# Substitutions in a minibinder against a Caudoviricetes coil containing protein

The target was a coil containing protein from unclassified Caudoviricetes.

Target sequence: MYGIENKQEAVVIAKKVVSIFGGGHKTVMLMLEFAATETHLGTYPDRHPEKWGVGLTQFDQIRFDDVVNRTRGRNRRLLKQFFGYDLNSIKLADLADDALLAFCMTRLALKLVPESNPTTVSGRAHFWKKWWNTYHPNAKGTIEEYLDDVENHMPMVVA

Starting binder sequence: NDDQNPDDDLTQEERIINNYVFYFQKYHHDSKEIPGLADKSAKEILDIFLALLKKEHGLSDDMLEKIRKAILKKIQ

Structure prediction before any mutation:
């Protein structure tokens, strides 16, 4: 589901994305932990795309459009050169079964956040709550739920 | 910093303000599906959003006022 056969495939994809766009091990962990808490790294049953987020990290249309509108220059060229994606041509629905695209969009969204990606799992839980989960009026995710999802759904990730 | 977008000419403050303008747009859009919020004006939702930011993001009153001005410019 979500374009992966297993959780180690998600690790390989996230590392590839970070190798191109930067951010190091902490950013690999952050994106995988987002997928762990949003979709249990692809083991959570798919939901209706129009009412819920799309893909491994649960993009909605407004966040998708923000990445398209605010990603410029070099990052657009890197996306096309290394992964073959054109931000002007992709659609939100394309994230549903393409894990590489989902992590590319996640990484580009993280470039728009005005705070460094945290180096500890606790810091990343707070970062997620502050920047990914909080701006929905009915956002109910908690730090404790994030940490539980990481414990239960994250695979081994070698730095 | 590899974490953030190096390709724009914006100051750090402008990046912060622009990010919160985006967050307000999403917050306001999503509020239309929430009973008790759906009937509120954009300005009423803005007050609620800024109170949330003060509580959750620890922003100074000066920064909150700059964010308010930027958002009002977009909705007026």
């Amino acid at each position: 589901m979500y374009g992966i056969e297993n959780k180690q495939e998600a690790v390989v994809i996230a590392k590839k994305v970070v190798s191109i766009f930067g951010g190091g091990h902490k950013t690999v962990m952050l994106m995988l932990e987002f997928a762990a808490t949003e979709t249990h790294l692809g083991t959570y049953p798919d939901r209706h795309p129009e009412k819920w987020g799309v893909g491994l990290t649960q993009f909605d249309q407004i966040r998708f459009d923000d990445v398209v509108n605010r990603t410029r220059g070099r990052n657009r060229r890197l996306l096309k050169q290394f992964f073959g994606y054109d931000l002007n041509s992709i659609k939100l629905a394309d994230l549903a079964d393409d894990a590489l695209l989902a992590f590319c969009m996640t990484r580009l969204a993280l470039k728009l956040v005005p705070e460094s990606n945290p180096t500890t799992v606790s810091g990343r839980a707070h970062f997620w709550k502050k920047w990914w989960n909080t701006y929905h009026p009915n956002a109910k995710g908690t730090i404790e739920e994030y940490l539980d999802d990481v414990e239960n759904h994250m695979p081994m990730v070698v730095a | 910093n590899d974490d953030q977008n190096p390709d724009d000419d914006l100051t750090q403050e402008e990046r912060i303000i622009n990010n919160y303008v985006f967050y307000f747009q999403k917050y306001h859009h999503d509020s239309k599906e929430i009973p008790g919020l759906a009937d509120k004006s954009a300005k009423e939702i803005l007050d609620i959003f800024l109170a949330l930011l003060k509580k959750e993001h620890g922003l100074s009153d000066d920064m909150l006022e700059k964010i308010r001005k930027a958002i009002l410019k977009k909705i007026q």

All structures and binding outcomes here are predictions, with no experimental measurements behind them.

## 1. F22E and K26T

The first variant combined F22E and K26T, which hurt predicted binding. In the binder's first helix, Phe22 had rested against target Ile62, Arg63 and Asp66, while binder Lys26 had formed a salt bridge with target Asp60 and touched Ile62 and Tyr135. The variant could not be placed reliably, perhaps because it lacked both the ring and the positive charge. The starting design remained the incumbent.

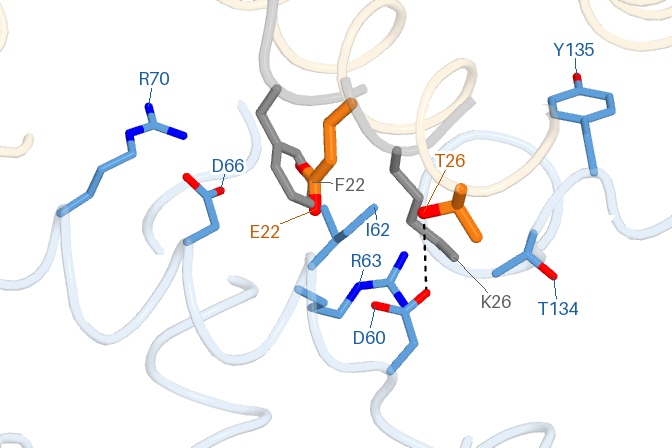
F22E and K26T near target Asp60, Ile62 and Arg63, with old side chains gray, new ones orange and target residues blue. These views use one predicted model apiece and draw its polar contacts as dashes; some don't hold up in repeat predictions, and the text doesn't count them.

## 2. Q4F and H29R

For predicted binding, Q4F with H29R was roughly neutral. In the binder's opening loop, Gln4 had touched target Pro114, whereas Phe4 lay along Lys111 through Pro114. Binder Arg29 kept histidine's contact with target Ile62 and added a salt bridge to Asp60, but binder Asn19 left target Pro114. The added contacts brought no clear advantage, and neither substitution was kept.

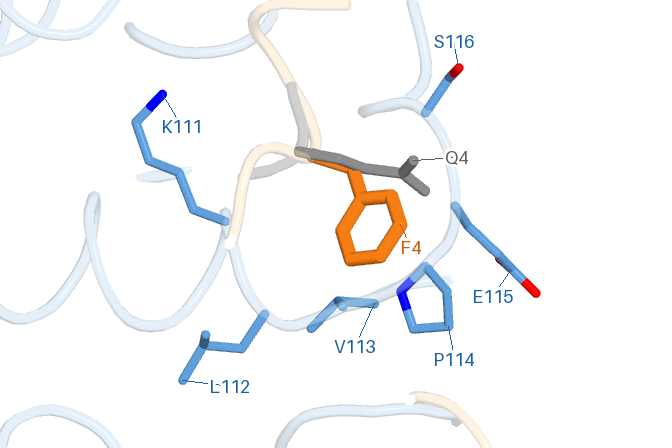
Q4F beside target Lys111, Leu112, Val113 and Pro114.

## 3. D2N and D3V

Compared with the incumbent, the binder carrying D2N and D3V showed a loss of predicted affinity. Both loop aspartates had made backbone hydrogen bonds to target Arg107, and Asp3 had also paired with target Lys26 and bonded to Asn117. No dependable complex emerged, leaving the cause uncertain, and the variant was dropped.

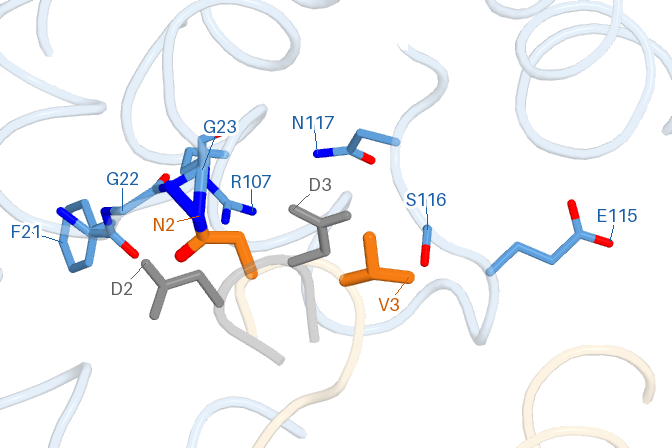
D2N and D3V near target Gly22, Arg107 and Asn117.

## 4. D2E

Computed binding after D2E was about the same. Binder Glu2 preserved the charge and the backbone hydrogen bond to target Arg107, although its contact with Gly22 disappeared, as did the bond from binder His57 to target Lys130. The incumbent stayed.

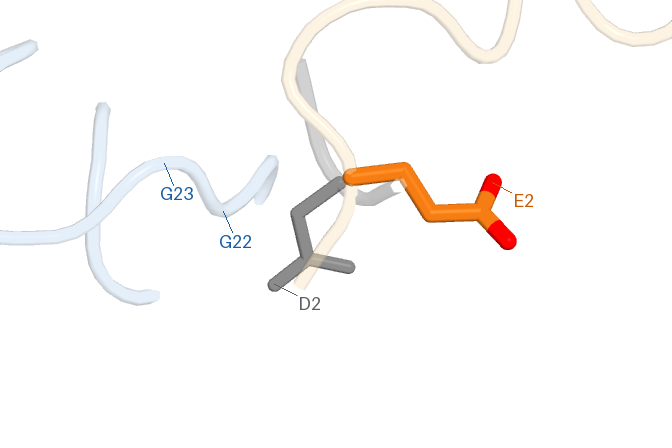
D2E beside target Gly22 and Gly23.

## 5. D2E and N18G

Calculations indicated that D2E with N18G favored complex formation, and this variant became the incumbent. Binder Glu2 now only grazed the target, and helix position 18 remained at the fringe of target Arg70. Among other shifts, binder Asp9 reached target Arg72 and binder Arg15 reached target Pro114, which binder Gln4 left. Since D2E alone had been neutral, N18G probably mattered, though its own contacts did not show why.

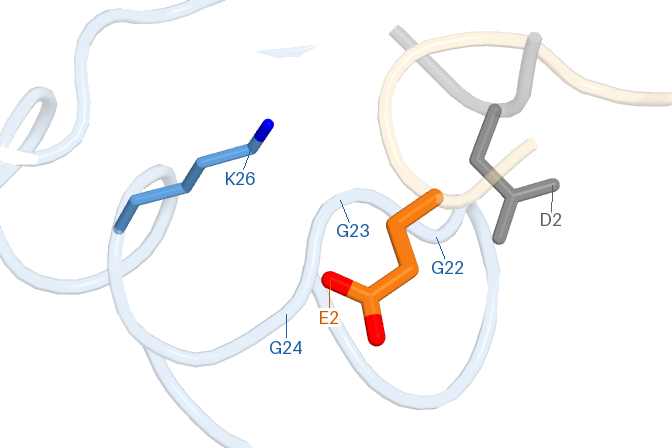
D2E near target Gly22, Gly23 and Lys26.

## 6. D9Q and L10Y

Modelled engagement of the target by the D9Q and L10Y variant waned. In the binder's loop, Tyr10 kept leucine's contact with target Arg72, reached Leu112 and hydrogen bonded to the Arg70 backbone. Binder Gln9, however, largely withdrew from target Arg72. Losing an acid beside that arginine may have outweighed the new contacts, and the pair was discarded.

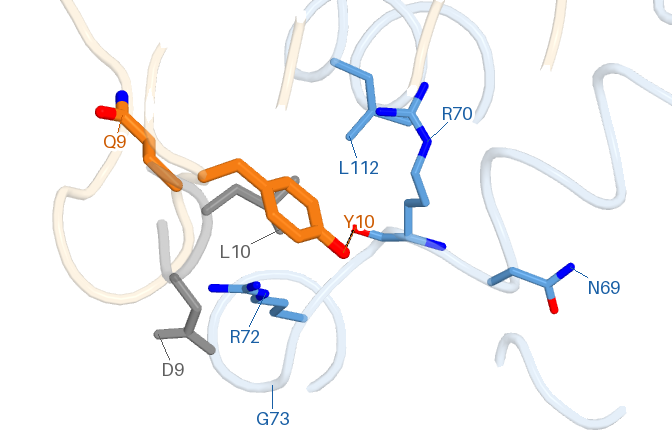
D9Q and L10Y near target Arg70, Arg72 and Leu112.

## 7. D3L and R15V

Next came D3L with R15V, which left predicted binding about unchanged. Binder Leu3 gave up aspartate's bonds to target Lys26, Arg107 and Asn117 and settled against Pro114. Binder Val15 lost arginine's bond to target Lys111, stayed on Leu112 and bonded through its backbone to Arg70. New loop hydrogen bonds from binder Asn5 and Asp7 may have compensated. Neither substitution was kept.

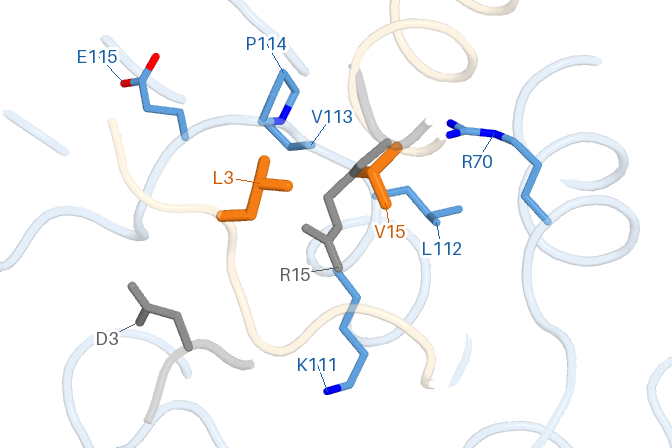
D3L and R15V near target Arg70, Leu112 and Pro114, with the old binder overlaid on the new pose.

## 8. D8S and E14W

As far as computed binding went, D8S with E14W was severely detrimental. Binder Asp8 had hydrogen bonded to target Asn75 and formed a salt bridge with Lys111, while binder Glu14 had only brushed target Arg70. Serine cannot supply that bridge, a plausible cause, but without a trustworthy complex the bulky tryptophan could not be excluded. The incumbent stood.

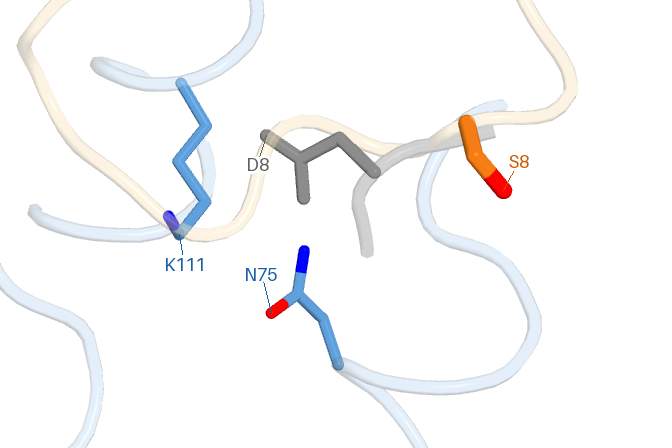
D8S beside target Asn75 and Lys111.

## 9. R15F and K26I

Relative to the incumbent, the binder carrying R15F and K26I showed a large loss of predicted affinity. Binder Arg15 had donated a hydrogen bond to the target Lys111 backbone, and binder Lys26 had paired with target Asp60. Neither hydrophobic side chain could do so, and the variant, lacking a credible placement, was dropped. As in variant 1, loss of the Asp60 bridge was a possible contributor.

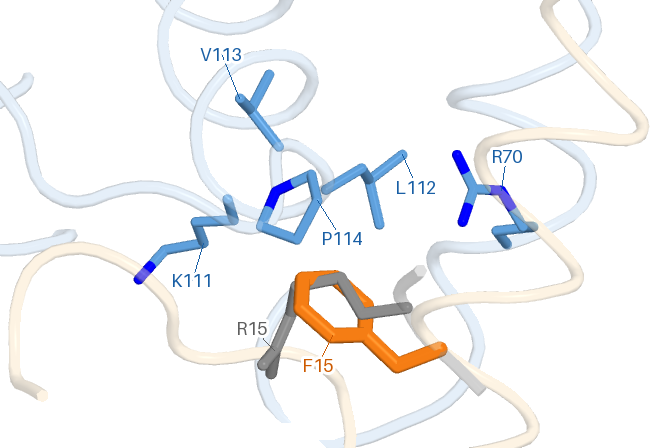
R15F near target Lys111, Leu112 and Pro114.

## 10. D30G

Predicted binding after D30G was stronger, and the substitution was carried forward. In the first helix, binder Asp30 had touched target Tyr135 and bonded to the His136 backbone. Glycine made little contact, but binder Tyr23 regained target Tyr135 and binder Ile34 reached target Asn138. Removing the side chain may have let these residues settle, or eased repulsion from target Asp60, which lay near Asp30 in the starting design.

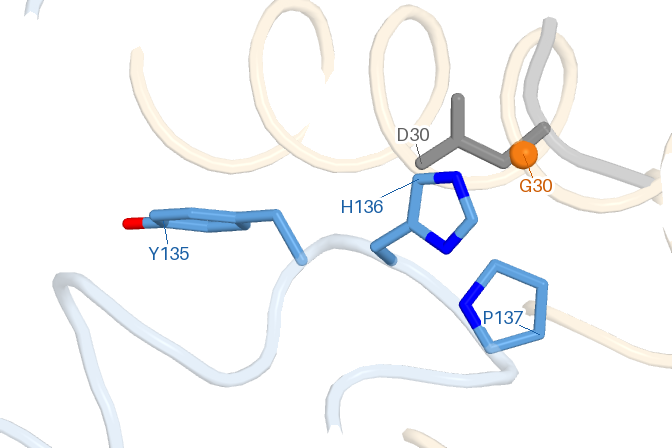
D30G beside target Tyr135, His136 and Pro137.

## 11. D8L and I34W

Calculations indicated that D8L with I34W strongly disfavored complex formation. Binder Trp34 touched target Pro137 and Asn138, as isoleucine had. Binder Leu8, by contrast, lost the bonds to target Asn75 and Lys111 and found no stable partner. This made the missing carboxylate the likelier cause, and neither substitution was retained.

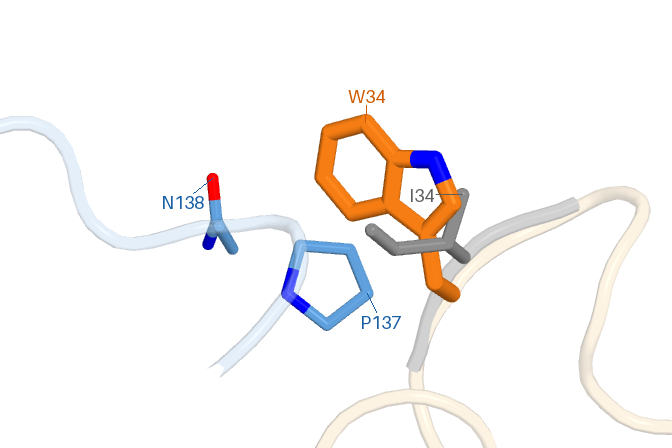
I34W beside target Pro137 and Asn138.

## 12. I16K

Predicted engagement of the target by the I16K variant weakened, so the incumbent stayed. Position 16 in the binder's first helix still touched target Pro114, while binder Ile34 lost target Asn138. The nonpolar proline ring presumably suited a compact hydrophobic partner better than a flexible, charged one.

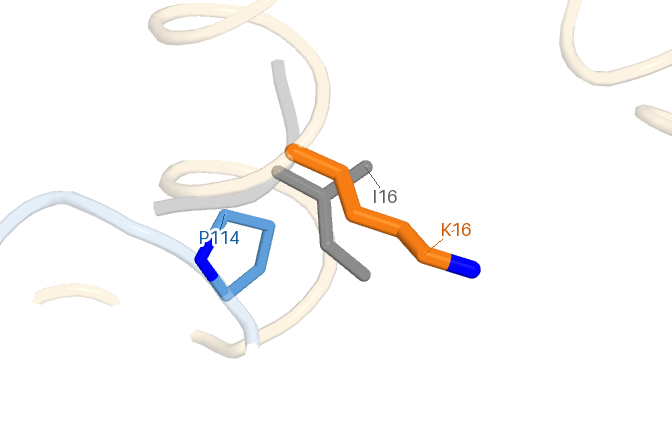
I16K beside target Pro114.

## 13. R15K and I16L

The conservative pair R15K and I16L hurt computed binding and was set aside. Binder Lys15 kept the bond to the target Lys111 backbone but lost Val113, and binder Leu16 stayed on target Pro114. Farther away, binder Asp3 lost its bridge to target Lys26, and binder Asp8 its bond to target Asn75. Side chain shape may therefore have mattered beyond charge and hydrophobicity.

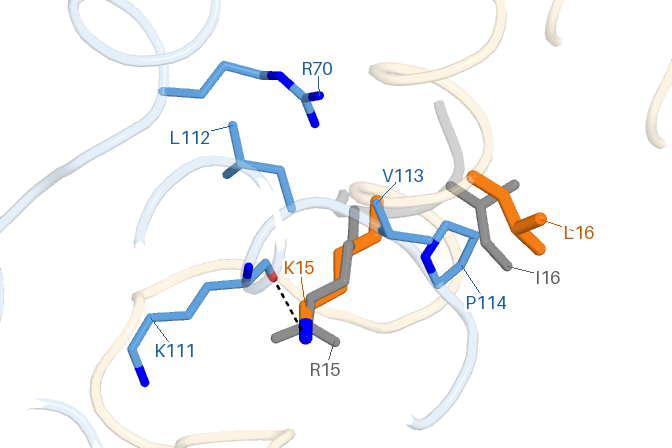
R15K and I16L near target Lys111, Val113 and Pro114.

## 14. N19Q and Y23L

For predicted binding, N19Q with Y23L was beneficial, and this variant became the incumbent. Binder Gln19 kept asparagine's contacts with target Pro114 and Trp131 and, perhaps through its extra length, touched Val113 and hydrogen bonded to Arg70. Binder Leu23 exchanged target Thr134 for Trp131 while retaining Tyr135, which gained a hydrogen bond with binder Glu56. The contributions of the two substitutions could not be separated.

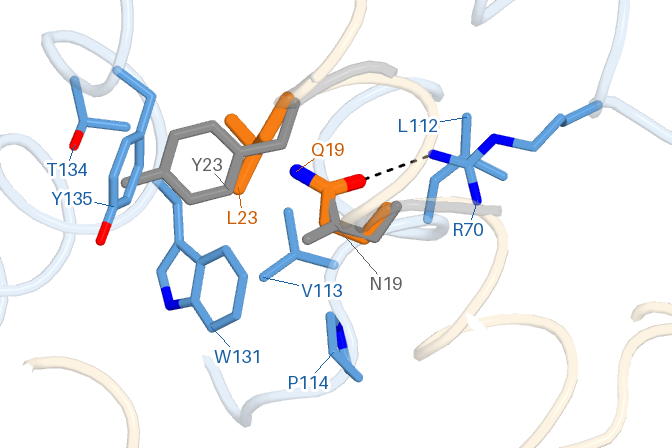
N19Q and Y23L among target Arg70, Pro114, Trp131 and Tyr135.

## 15. L10V and E56I

Against the incumbent, the binder carrying L10V and E56I showed lower modelled affinity. Binder position 10 was peripheral with either residue, but Ile56, in the second helix, could not reproduce glutamate's hydrogen bond to target Tyr135. Binder Asp8 also lost its bonds to target Asn75 and Lys111. Either loss could have contributed, and the incumbent remained.

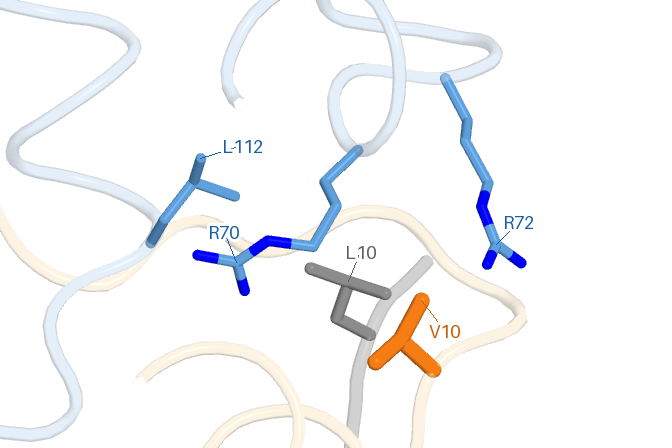
L10V near target Arg70, Arg72 and Leu112.

## 16. D8A

Expected binding after D8A was weaker, and the substitution was not kept. Binder Asp8 had formed salt bridges with target Arg74 and Lys111 and a hydrogen bond with Asn75, whereas alanine made no lasting contact. This single substitution supported what variants 8 and 11 had suggested: the basic patch appeared to prefer an acidic partner.

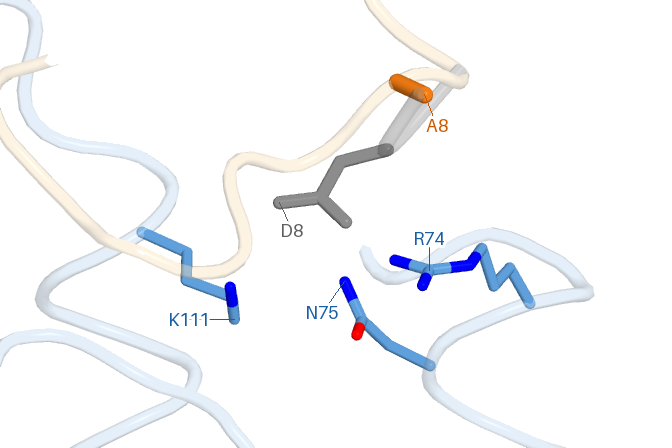
D8A beside target Arg74, Asn75 and Lys111.

## What the predictions favored

The best design was variant 14, carrying D2E, N18G, N19Q, Y23L and D30G. Its predicted binding ranked far above that of the start, and its interface was modelled with confidence.

Final binder sequence: NEDQNPDDDLTQEERIIGQYVFLFQKYHHGSKEIPGLADKSAKEILDIFLALLKKEHGLSDDMLEKIRKAILKKIQ

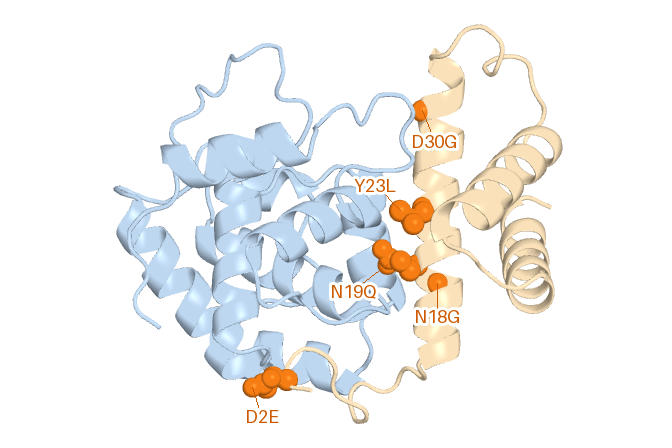
The final complex, with the target pale blue, the binder pale orange and side chains that differ from the start as orange spheres.

In the binder's opening loop, the predictions favored aspartate at position 8, facing target Arg74, Asn75 and Lys111. Along the first helix, they favored Arg15 bonding to the target Lys111 backbone and a hydrophobic Ile16 against target Pro114. Binder Gln19 and Leu23 were favored as a pair, offering an amide to target Arg70 and a nonpolar surface to Trp131 and Tyr135. Glycine was preferred at binder position 30 and probably at 18.

On the weaker evidence of paired substitutions, the predictions also favored an aromatic binder Phe22 against target Ile62, a positive binder Lys26 beside target Asp60, and a polar binder Glu56 bonding to target Tyr135.

The changes to avoid were removing the binder's acid at position 8, placing a positive charge at 16 and, less certainly, removing the charge at 9 or 26. Variants with larger aromatic residues at binder loop positions 4, 10 or 34 brought no predicted gain, even where they added contacts.